Biochemist: What are the two sequences?

Structural biologist: The target is FliS, a flagellar secretion chaperone from Gammaproteobacteria: MGFGYGAGAYQQVRSHGGVESADPHGLITLLMDGALERLVKARAHMLRGEVAAKGETISRCIEIIGGLRDSLDPKVDTAMVERLDSLYEYMSRRLLQANLRDDADILDEVSGLLQQLRDSWVQIAPVARAVGA

The starting binder is a nanobody, numbered sequentially along its chain: QVQLQESGGGLVQAGGSLRLSCAAAGRTFSNSDMGWFRQAPGKEREFVGTMLSSAGFTYYADSVKGRFIISRDNAKNTVYLQMNSLKPEDTAVYYCAASSNIFSLFGTPDYWGQGTQVTVSS

Modelled complex:
Amino acid sequence: MGFGYGAGAYQQVRSHGGVESADPHGLITLLMDGALERLVKARAHMLRGEVAAKGETISRCIEIIGGLRDSLDPKVDTAMVERLDSLYEYMSRRLLQANLRDDADILDEVSGLLQQLRDSWVQIAPVARAVGA
Amino acid sequence: QVQLQESGGGLVQAGGSLRLSCAAAGRTFSNSDMGWFRQAPGKEREFVGTMLSSAGFTYYADSVKGRFIISRDNAKNTVYLQMNSLKPEDTAVYYCAASSNIFSLFGTPDYWGQGTQVTVSS
């Protein structure tokens, strides 16, 4: 398991469907992509005034972020996990505000953070998959 | 590669304020995530706070929360640490750190400055 995430990632990814069998690094990537996709959809719903669909899509995104938080394993790196957890908690708080205020700029903020996190995660993939280091 | 240089350290009385600067050189700075660390005499280096480049997210150690503020000026490729209500316990060498990878920034950063001394007298 790599960089603060534990075995629970398998269950999170399988419950969201679509992934046959992937290493733990790949499963976390799919969760991040799933959340990013929902942020795009939530933004479209918001701009179209589709209040119920917006709320459902934002709630689903928050659930995926919760799964990423629940997948963190403090035994791997306590300091990094604490900081990652704080970042995920921030994202969830901002998404609740985006939904309440119909604020697409907040959706863009969270999308930017999650994209940056995903890019960082993918950047370490060859080392993590190849040697477990 | 990112090269980091801290400045603004010095001697200050307890209750005072000081602003540290960290100038970055080399590659484009605006996409780098930045953190501040400190090391008091005889102690291990400890985390102070961090700021991510893509959003308003900041995260501070409990010991400095509410007193220290990180900000950045992308035009000058500079990150600041505003230190208010300083205490003798804040005496340390302060280091800025950077990484293009969030996981290394939150763990052990890739790039470090040389440090600047802050001394808070009682």
């Amino acid at each position: 398991m790599g960089f603060g995430y534990g075995a629970g990632a398998y269950q999170q990814v399988r419950s969201h469907g679509g992934v046959e069998s992937a290493d733990p690094h790949g499963l976390i990537t799919l969760l991040m992509d799933g959340a990013l996709e929902r942020l795009v959809k939530a933004r479209a719903h918001m701009l179209r005034g589709e209040v119920a669909a917006k709320g459902e899509t934002i709630s689903r995104c928050i659930e995926i972020i919760g799964g990423l938080r629940d997948s963190l394993d403090p035994k791997v790196d306590t300091a990094m996990v604490e900081r990652l957890d704080s970042l995920y908690e921030y994202m969830s708080r901002r998404l609740l505000q985006a939904n309440l205020r119909d604020d697409a700029d907040i959706l863009d903020e969270v999308s930017g953070l999650l994209q940056q996190l995903r890019d960082s995660w993918v950047q370490i993939a060859p080392v993590a998959r190849a040697v477990g280091a | 590669q990112v090269q980091l240089q801290e400045s603004g350290g010095g001697l200050v009385q307890a209750g005072g304020s000081l602003r540290l600067s960290c100038a970055a050189a080399g590659r484009t700075f605006s996409n780098s995530d930045m953190g501040w660390f400190r090391q008091a005499p005889g102690k291990e280096r400890e985390f102070v706070g961090t700021m991510l480049s893509s959003a308003g997210f900041t995260y501070y150690a409990d010991s400095v929360k509410g007193r220290f503020i990180i900000s950045r000026d992308n035009a000058k490729n500079t990150v600041y640490l505003q230190m208010n209500s300083l205490k003798p316990e804040d005496t340390a060498v302060y280091y800025c750190a950077a990484s293009s990878n969030i996981f290394s920034l939150f763990g052990t950063p890739d790039y470090w400055g040389q440090g600047t001394q802050v001394t808070v007298s009682s």

Biochemist: Where does it sit?

Structural biologist: Mainly across two helical stretches of the target, M80 to Y90 and E109 to I124. The binder's CDR2 lies around target L87, while its CDR3 reaches from M80 to I124. The structures and binding changes all come from computational predictions of the interface, not from measurements.

Biochemist: What does the first trial, S to K at position 100 in CDR3, do?

Structural biologist: The modelled interface deteriorates. Serine only grazes target S120 and Q123, and with lysine the binder has no reliable placement. A long, charged side chain may be hard to accommodate here.

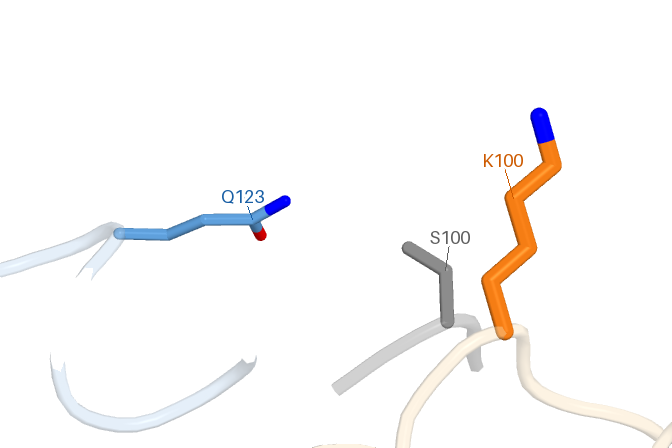
S to K at position 100 near target Q123, with the old side chain gray, the new one orange and target residues blue. These views use one predicted model apiece and draw its polar contacts as dashes; some don't hold up in repeat predictions, and the text doesn't count them.

Biochemist: And F to V at position 57, in CDR2?

Structural biologist: That comes out far behind in the prediction. Phenylalanine rests against target S86, L87 and Y90, whereas the valine variant has no dependable pose. Valine is probably too short to cover that patch.

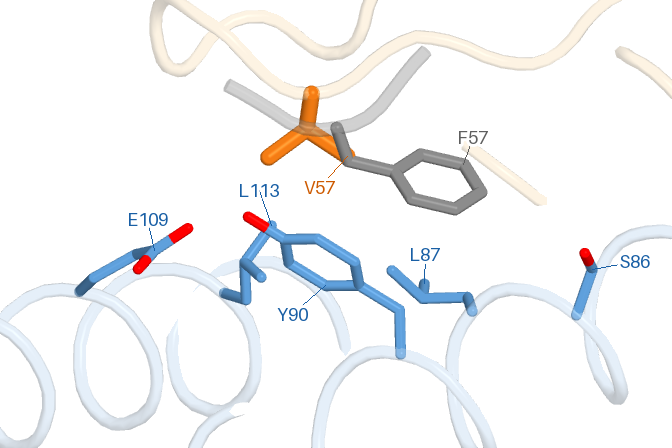
F to V at position 57, overlaid on the earlier design's pose, with target S86, L87 and Y90.

Biochemist: What about D to N at position 33, in CDR1?

Structural biologist: The calculation favors it, and it becomes the baseline. Both residues hydrogen-bond to target Q116, so that contact alone doesn't explain the gain. A neutral amide may be cheaper to shield from water than a charged carboxylate.

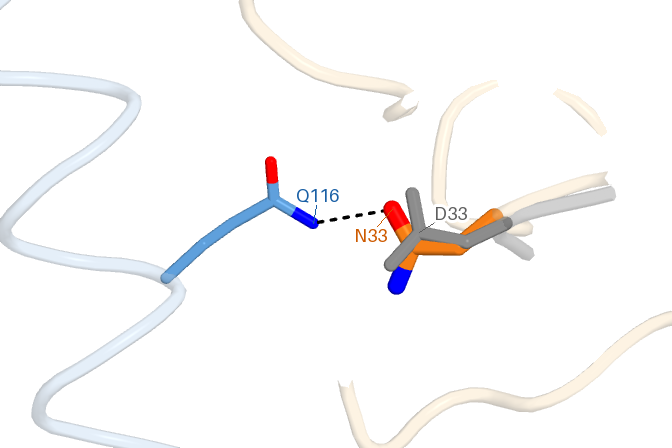
D to N at position 33, with target Q116.

Biochemist: With N33 in place, how does G to D at position 56 fare?

Structural biologist: It is predicted to bind more weakly. This CDR2 glycine has no consistent target contact. Aspartate meets target E109, bringing like charges together, and binder S54 loses its hydrogen bond to Q116. Repulsion or a shifted loop could be responsible.

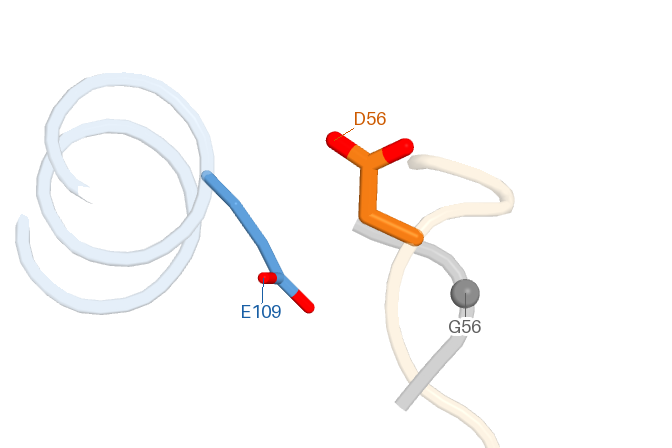
G to D at position 56, with target E109.

Biochemist: Back in CDR3, what happens with F to V at position 106?

Structural biologist: The modelled interface deteriorates sharply. Phenylalanine nestles among target M80, R83, L84 and L87, and its backbone hydrogen-bonds to R83. With valine the pose becomes uncertain, suggesting that this largely hydrophobic patch needs more bulk.

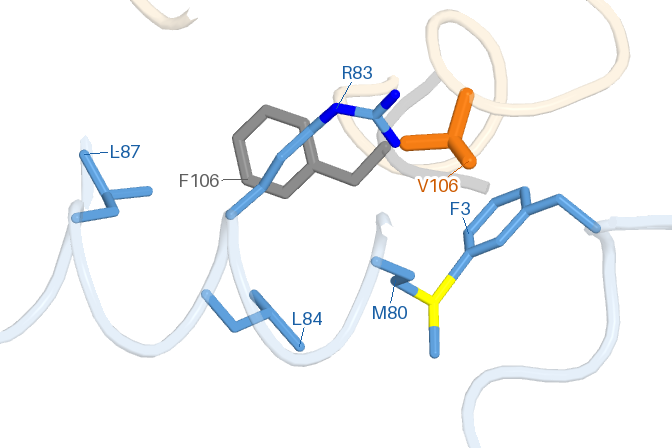
F to V at position 106, with target M80, R83, L84 and L87.

Biochemist: And F to L at position 106?

Structural biologist: It is disfavored by the calculation. Leucine keeps the backbone hydrogen bond and touches target R83 and L84, but no longer M80 or L87. Binder F103 also loses contact with A9 and M80, and binder S54 its bond to Q116. Leucine apparently fills only part of the space.

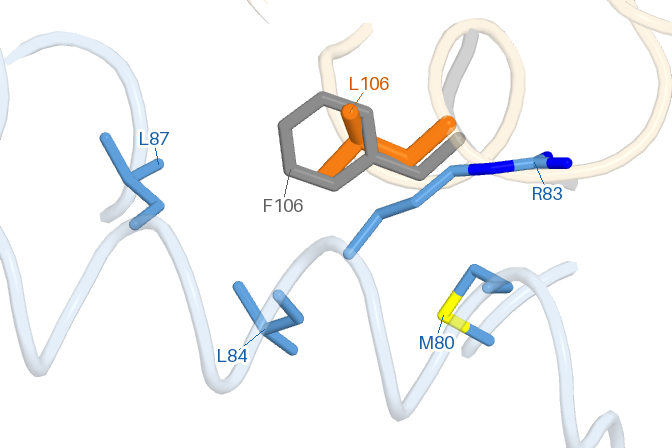
F to L at position 106, with target M80, R83, L84 and L87.

Biochemist: How about S to Q at position 104, in the same loop?

Structural biologist: The prediction is essentially unchanged, so the baseline keeps serine. Either residue touches Y5, in a loop near the target's N terminus, and the longer side chain finds no new partner.

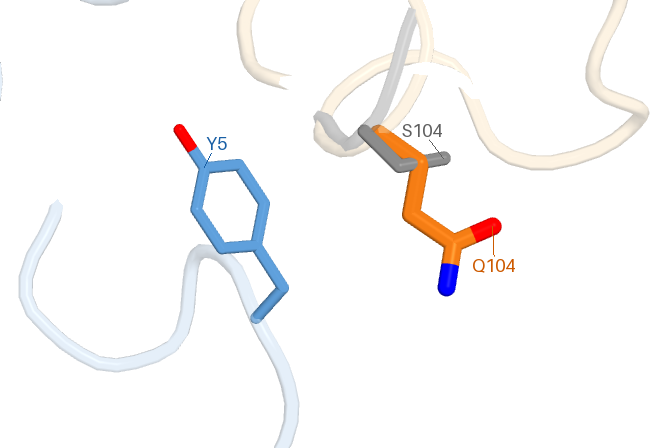
S to Q at position 104, with target Y5.

Biochemist: What comes of S to Y at position 53, in CDR2?

Structural biologist: That variant falls behind in the prediction. Serine hydrogen-bonds to target Q116, while tyrosine merely brushes it. Tyrosine has a hydroxyl too, but probably holds it too far out to serve the same purpose.

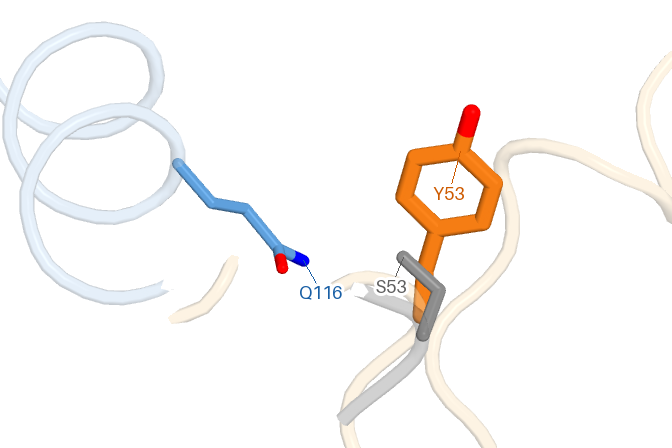
S to Y at position 53, with target Q116.

Biochemist: And S to I at position 53?

Structural biologist: Weaker binding is predicted here too. Isoleucine cannot hydrogen-bond through its side chain and makes only glancing contact with target Q116. Together, these mutations suggest that a small polar residue suits the position.

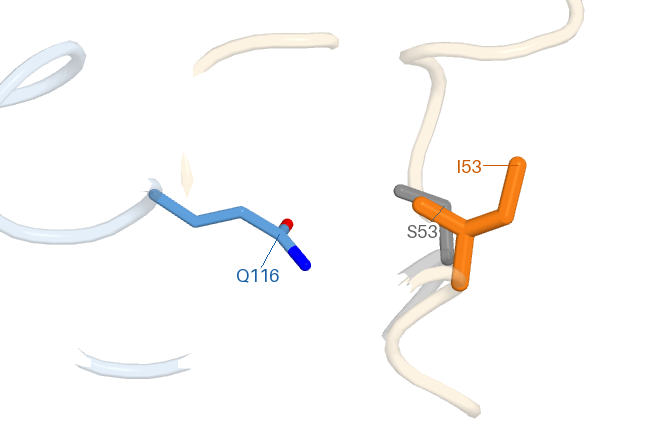
S to I at position 53, with target Q116.

Biochemist: What does F to W at position 106 do?

Structural biologist: The modelled interface improves, and W106 joins N33 in the baseline. Tryptophan retains the contacts with target M80, R83, L84 and L87 and the backbone hydrogen bond, although binder F103 loses touch with A9 and Y10. The larger ring plausibly fills the patch better, which fits the order of valine, leucine, phenylalanine and tryptophan here.

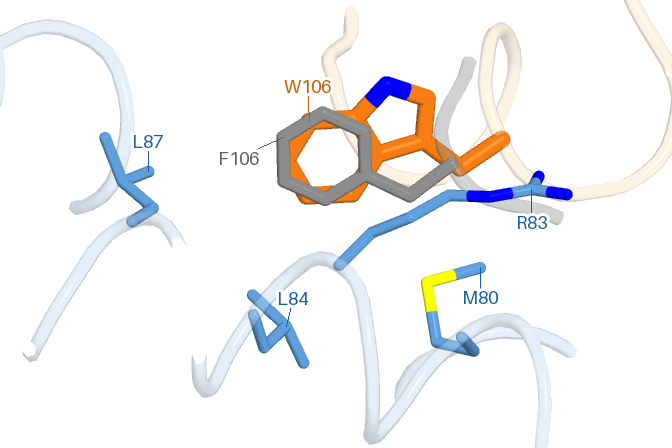
F to W at position 106, with target M80, R83, L84 and L87.

Biochemist: On that baseline, what about Y to R at position 59, in CDR2?

Structural biologist: The calculation strongly disfavors it. Tyrosine lies against target R83 and S86, and arginine trades those contacts for a salt bridge with E82. The charge pair seems a poor substitute for the ring's packing, and the positive charge of nearby R83 may add a penalty.

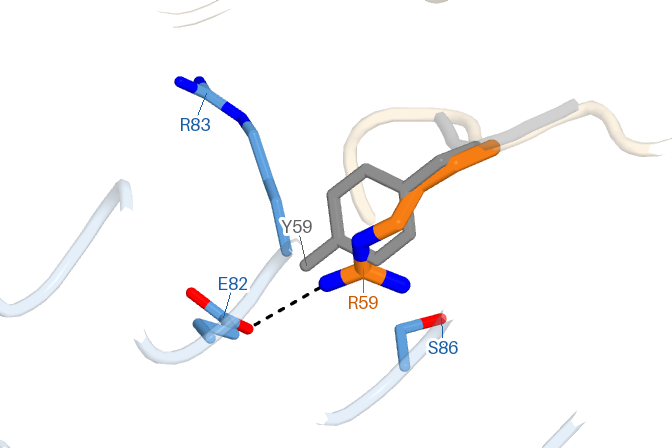
Y to R at position 59, with target E82, R83 and S86.

Biochemist: And N to R at position 101, in CDR3?

Structural biologist: It is predicted to bind much more weakly. Asparagine sits against target S120 and hydrogen-bonds to that residue's backbone and to Q123. The arginine variant cannot be placed with confidence, perhaps because those close polar contacts require a short side chain.

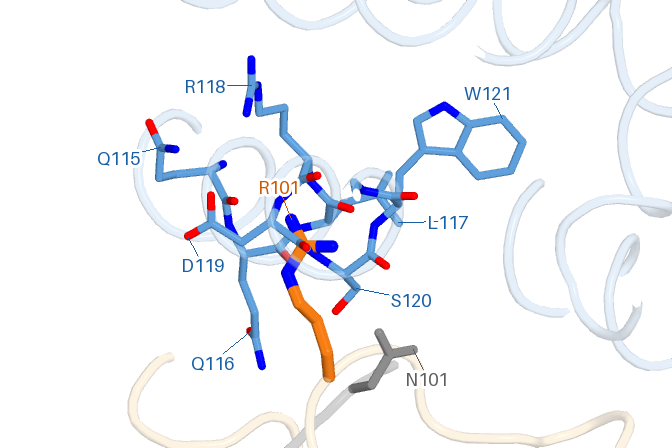
N to R at position 101, overlaid on the earlier design's pose, with target residues Q115 through V122.

Biochemist: How does F to V at position 57 fare with N33 and W106 present?

Structural biologist: Again it comes out far behind in the prediction. Valine keeps phenylalanine's contacts with target Y90 and L113 but gives up S86 and L87, and binder W106 loses L87 as well. A new hydrogen bond from binder S54 to the L113 backbone apparently cannot make up for the lost packing.

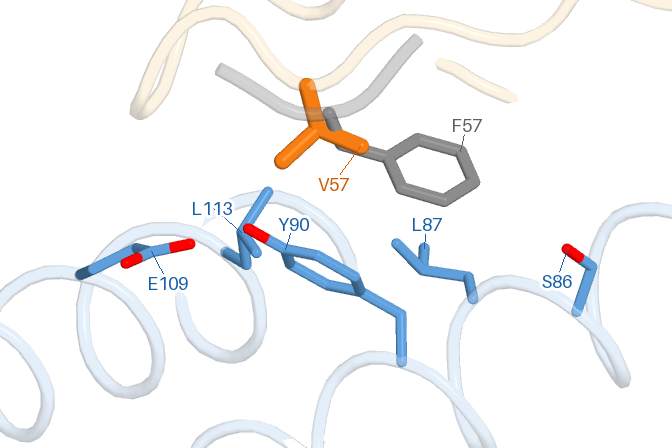
F to V at position 57, with target S86, L87, Y90 and L113.

Biochemist: What about I to L at position 102, in CDR3?

Structural biologist: The modelled interface deteriorates. Isoleucine fits against target Q116, L117 and S120. Leucine keeps the backbone hydrogen bond to S120 but packs only against L117. The two are the same size, so the position of the branch probably matters.

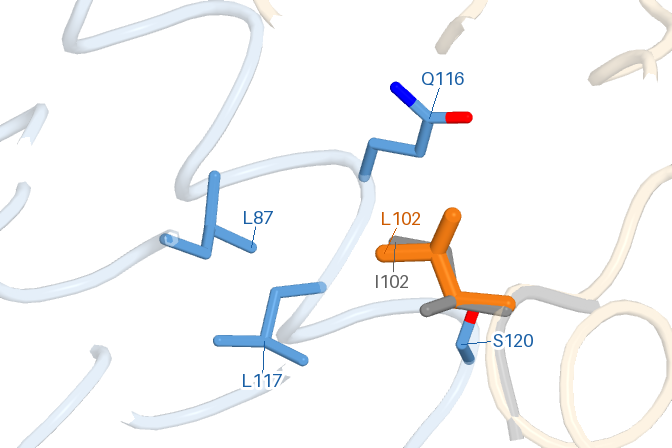
I to L at position 102, with target Q116, L117 and S120.

Biochemist: And its neighbor, F to W at position 103?

Structural biologist: That mutation is heavily disfavored by the calculation. Phenylalanine is surrounded by target G6, M80, L84, L117, S120, W121 and I124, and tryptophan yields no trustworthy pose. This pocket may have no room for a larger ring.

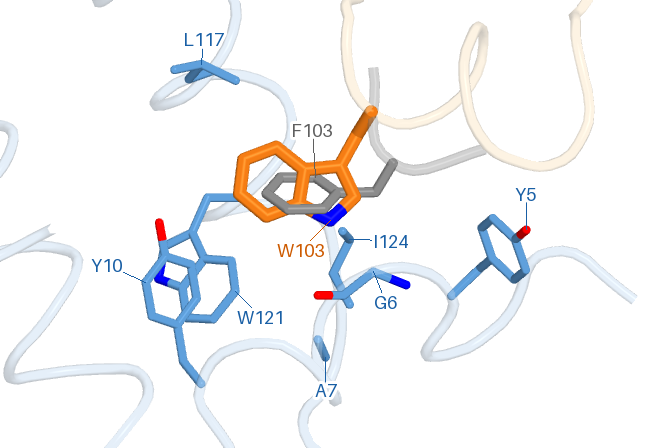
F to W at position 103, with target G6, L117, W121 and I124.

Biochemist: What happens with F to Y at position 57?

Structural biologist: It is predicted to bind more tightly and is carried forward. The ring still lies against target L87, Y90 and L113, and the residue now hydrogen-bonds to the backbone of S86 and L87, presumably through its hydroxyl. Binder S54 also gains a bond to the L113 backbone, and binder A55 a contact with E109. Tyrosine seems to add polar anchoring while preserving the coverage that valine lacks.

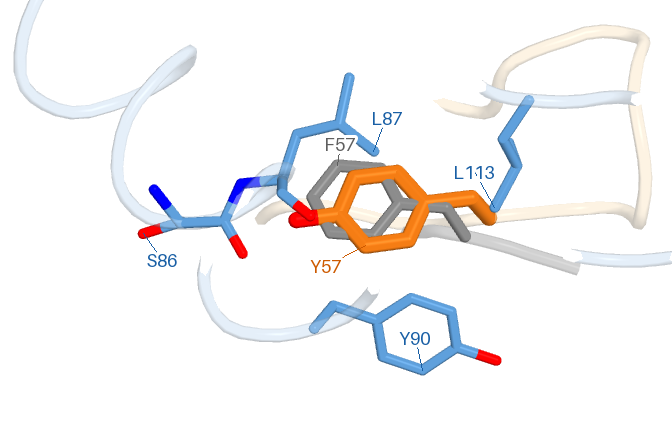
F to Y at position 57, with target S86, L87, Y90 and L113.

Biochemist: Which design is best overall?

Structural biologist: The one carrying N33, Y57 and W106. It comes out far ahead of the start in the prediction, with a confidently modelled interface: QVQLQESGGGLVQAGGSLRLSCAAAGRTFSNSNMGWFRQAPGKEREFVGTMLSSAGYTYYADSVKGRFIISRDNAKNTVYLQMNSLKPEDTAVYYCAASSNIFSLWGTPDYWGQGTQVTVSS

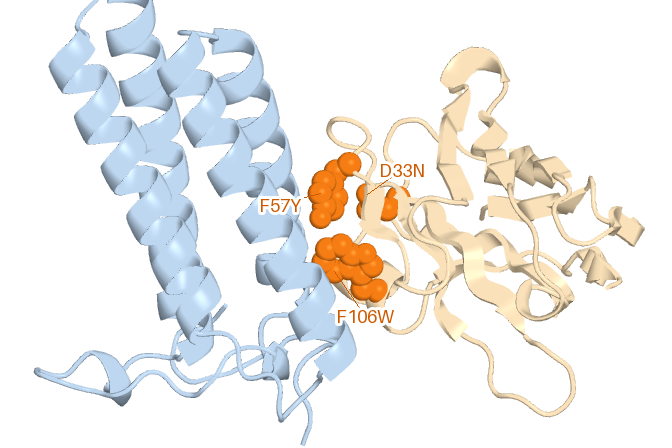
The final complex, with the target pale blue, the binder pale orange and the side chains that differ from the start as orange spheres.

Biochemist: So what does this target want from a binder?

Structural biologist: The predictions favor aromatic rings matched to each patch: tryptophan at binder position 106 against target M80, R83, L84 and L87, phenylalanine at 103 beside L117 and W121, tyrosine at 57 by L87 and Y90, and tyrosine at 59 over R83 and S86. They also favor isoleucine at 102, with compact, neutral hydrogen-bonding residues around it: N33 and S53 for target Q116, and N101 for S120 and Q123.

They disfavor smaller aliphatic side chains at 57 or 106, a bigger ring at 103, leucine at 102 and bulk at 53. Charge is also best avoided where it was tried: aspartate at 56 near target E109, and long basic residues at 59, 100 or 101.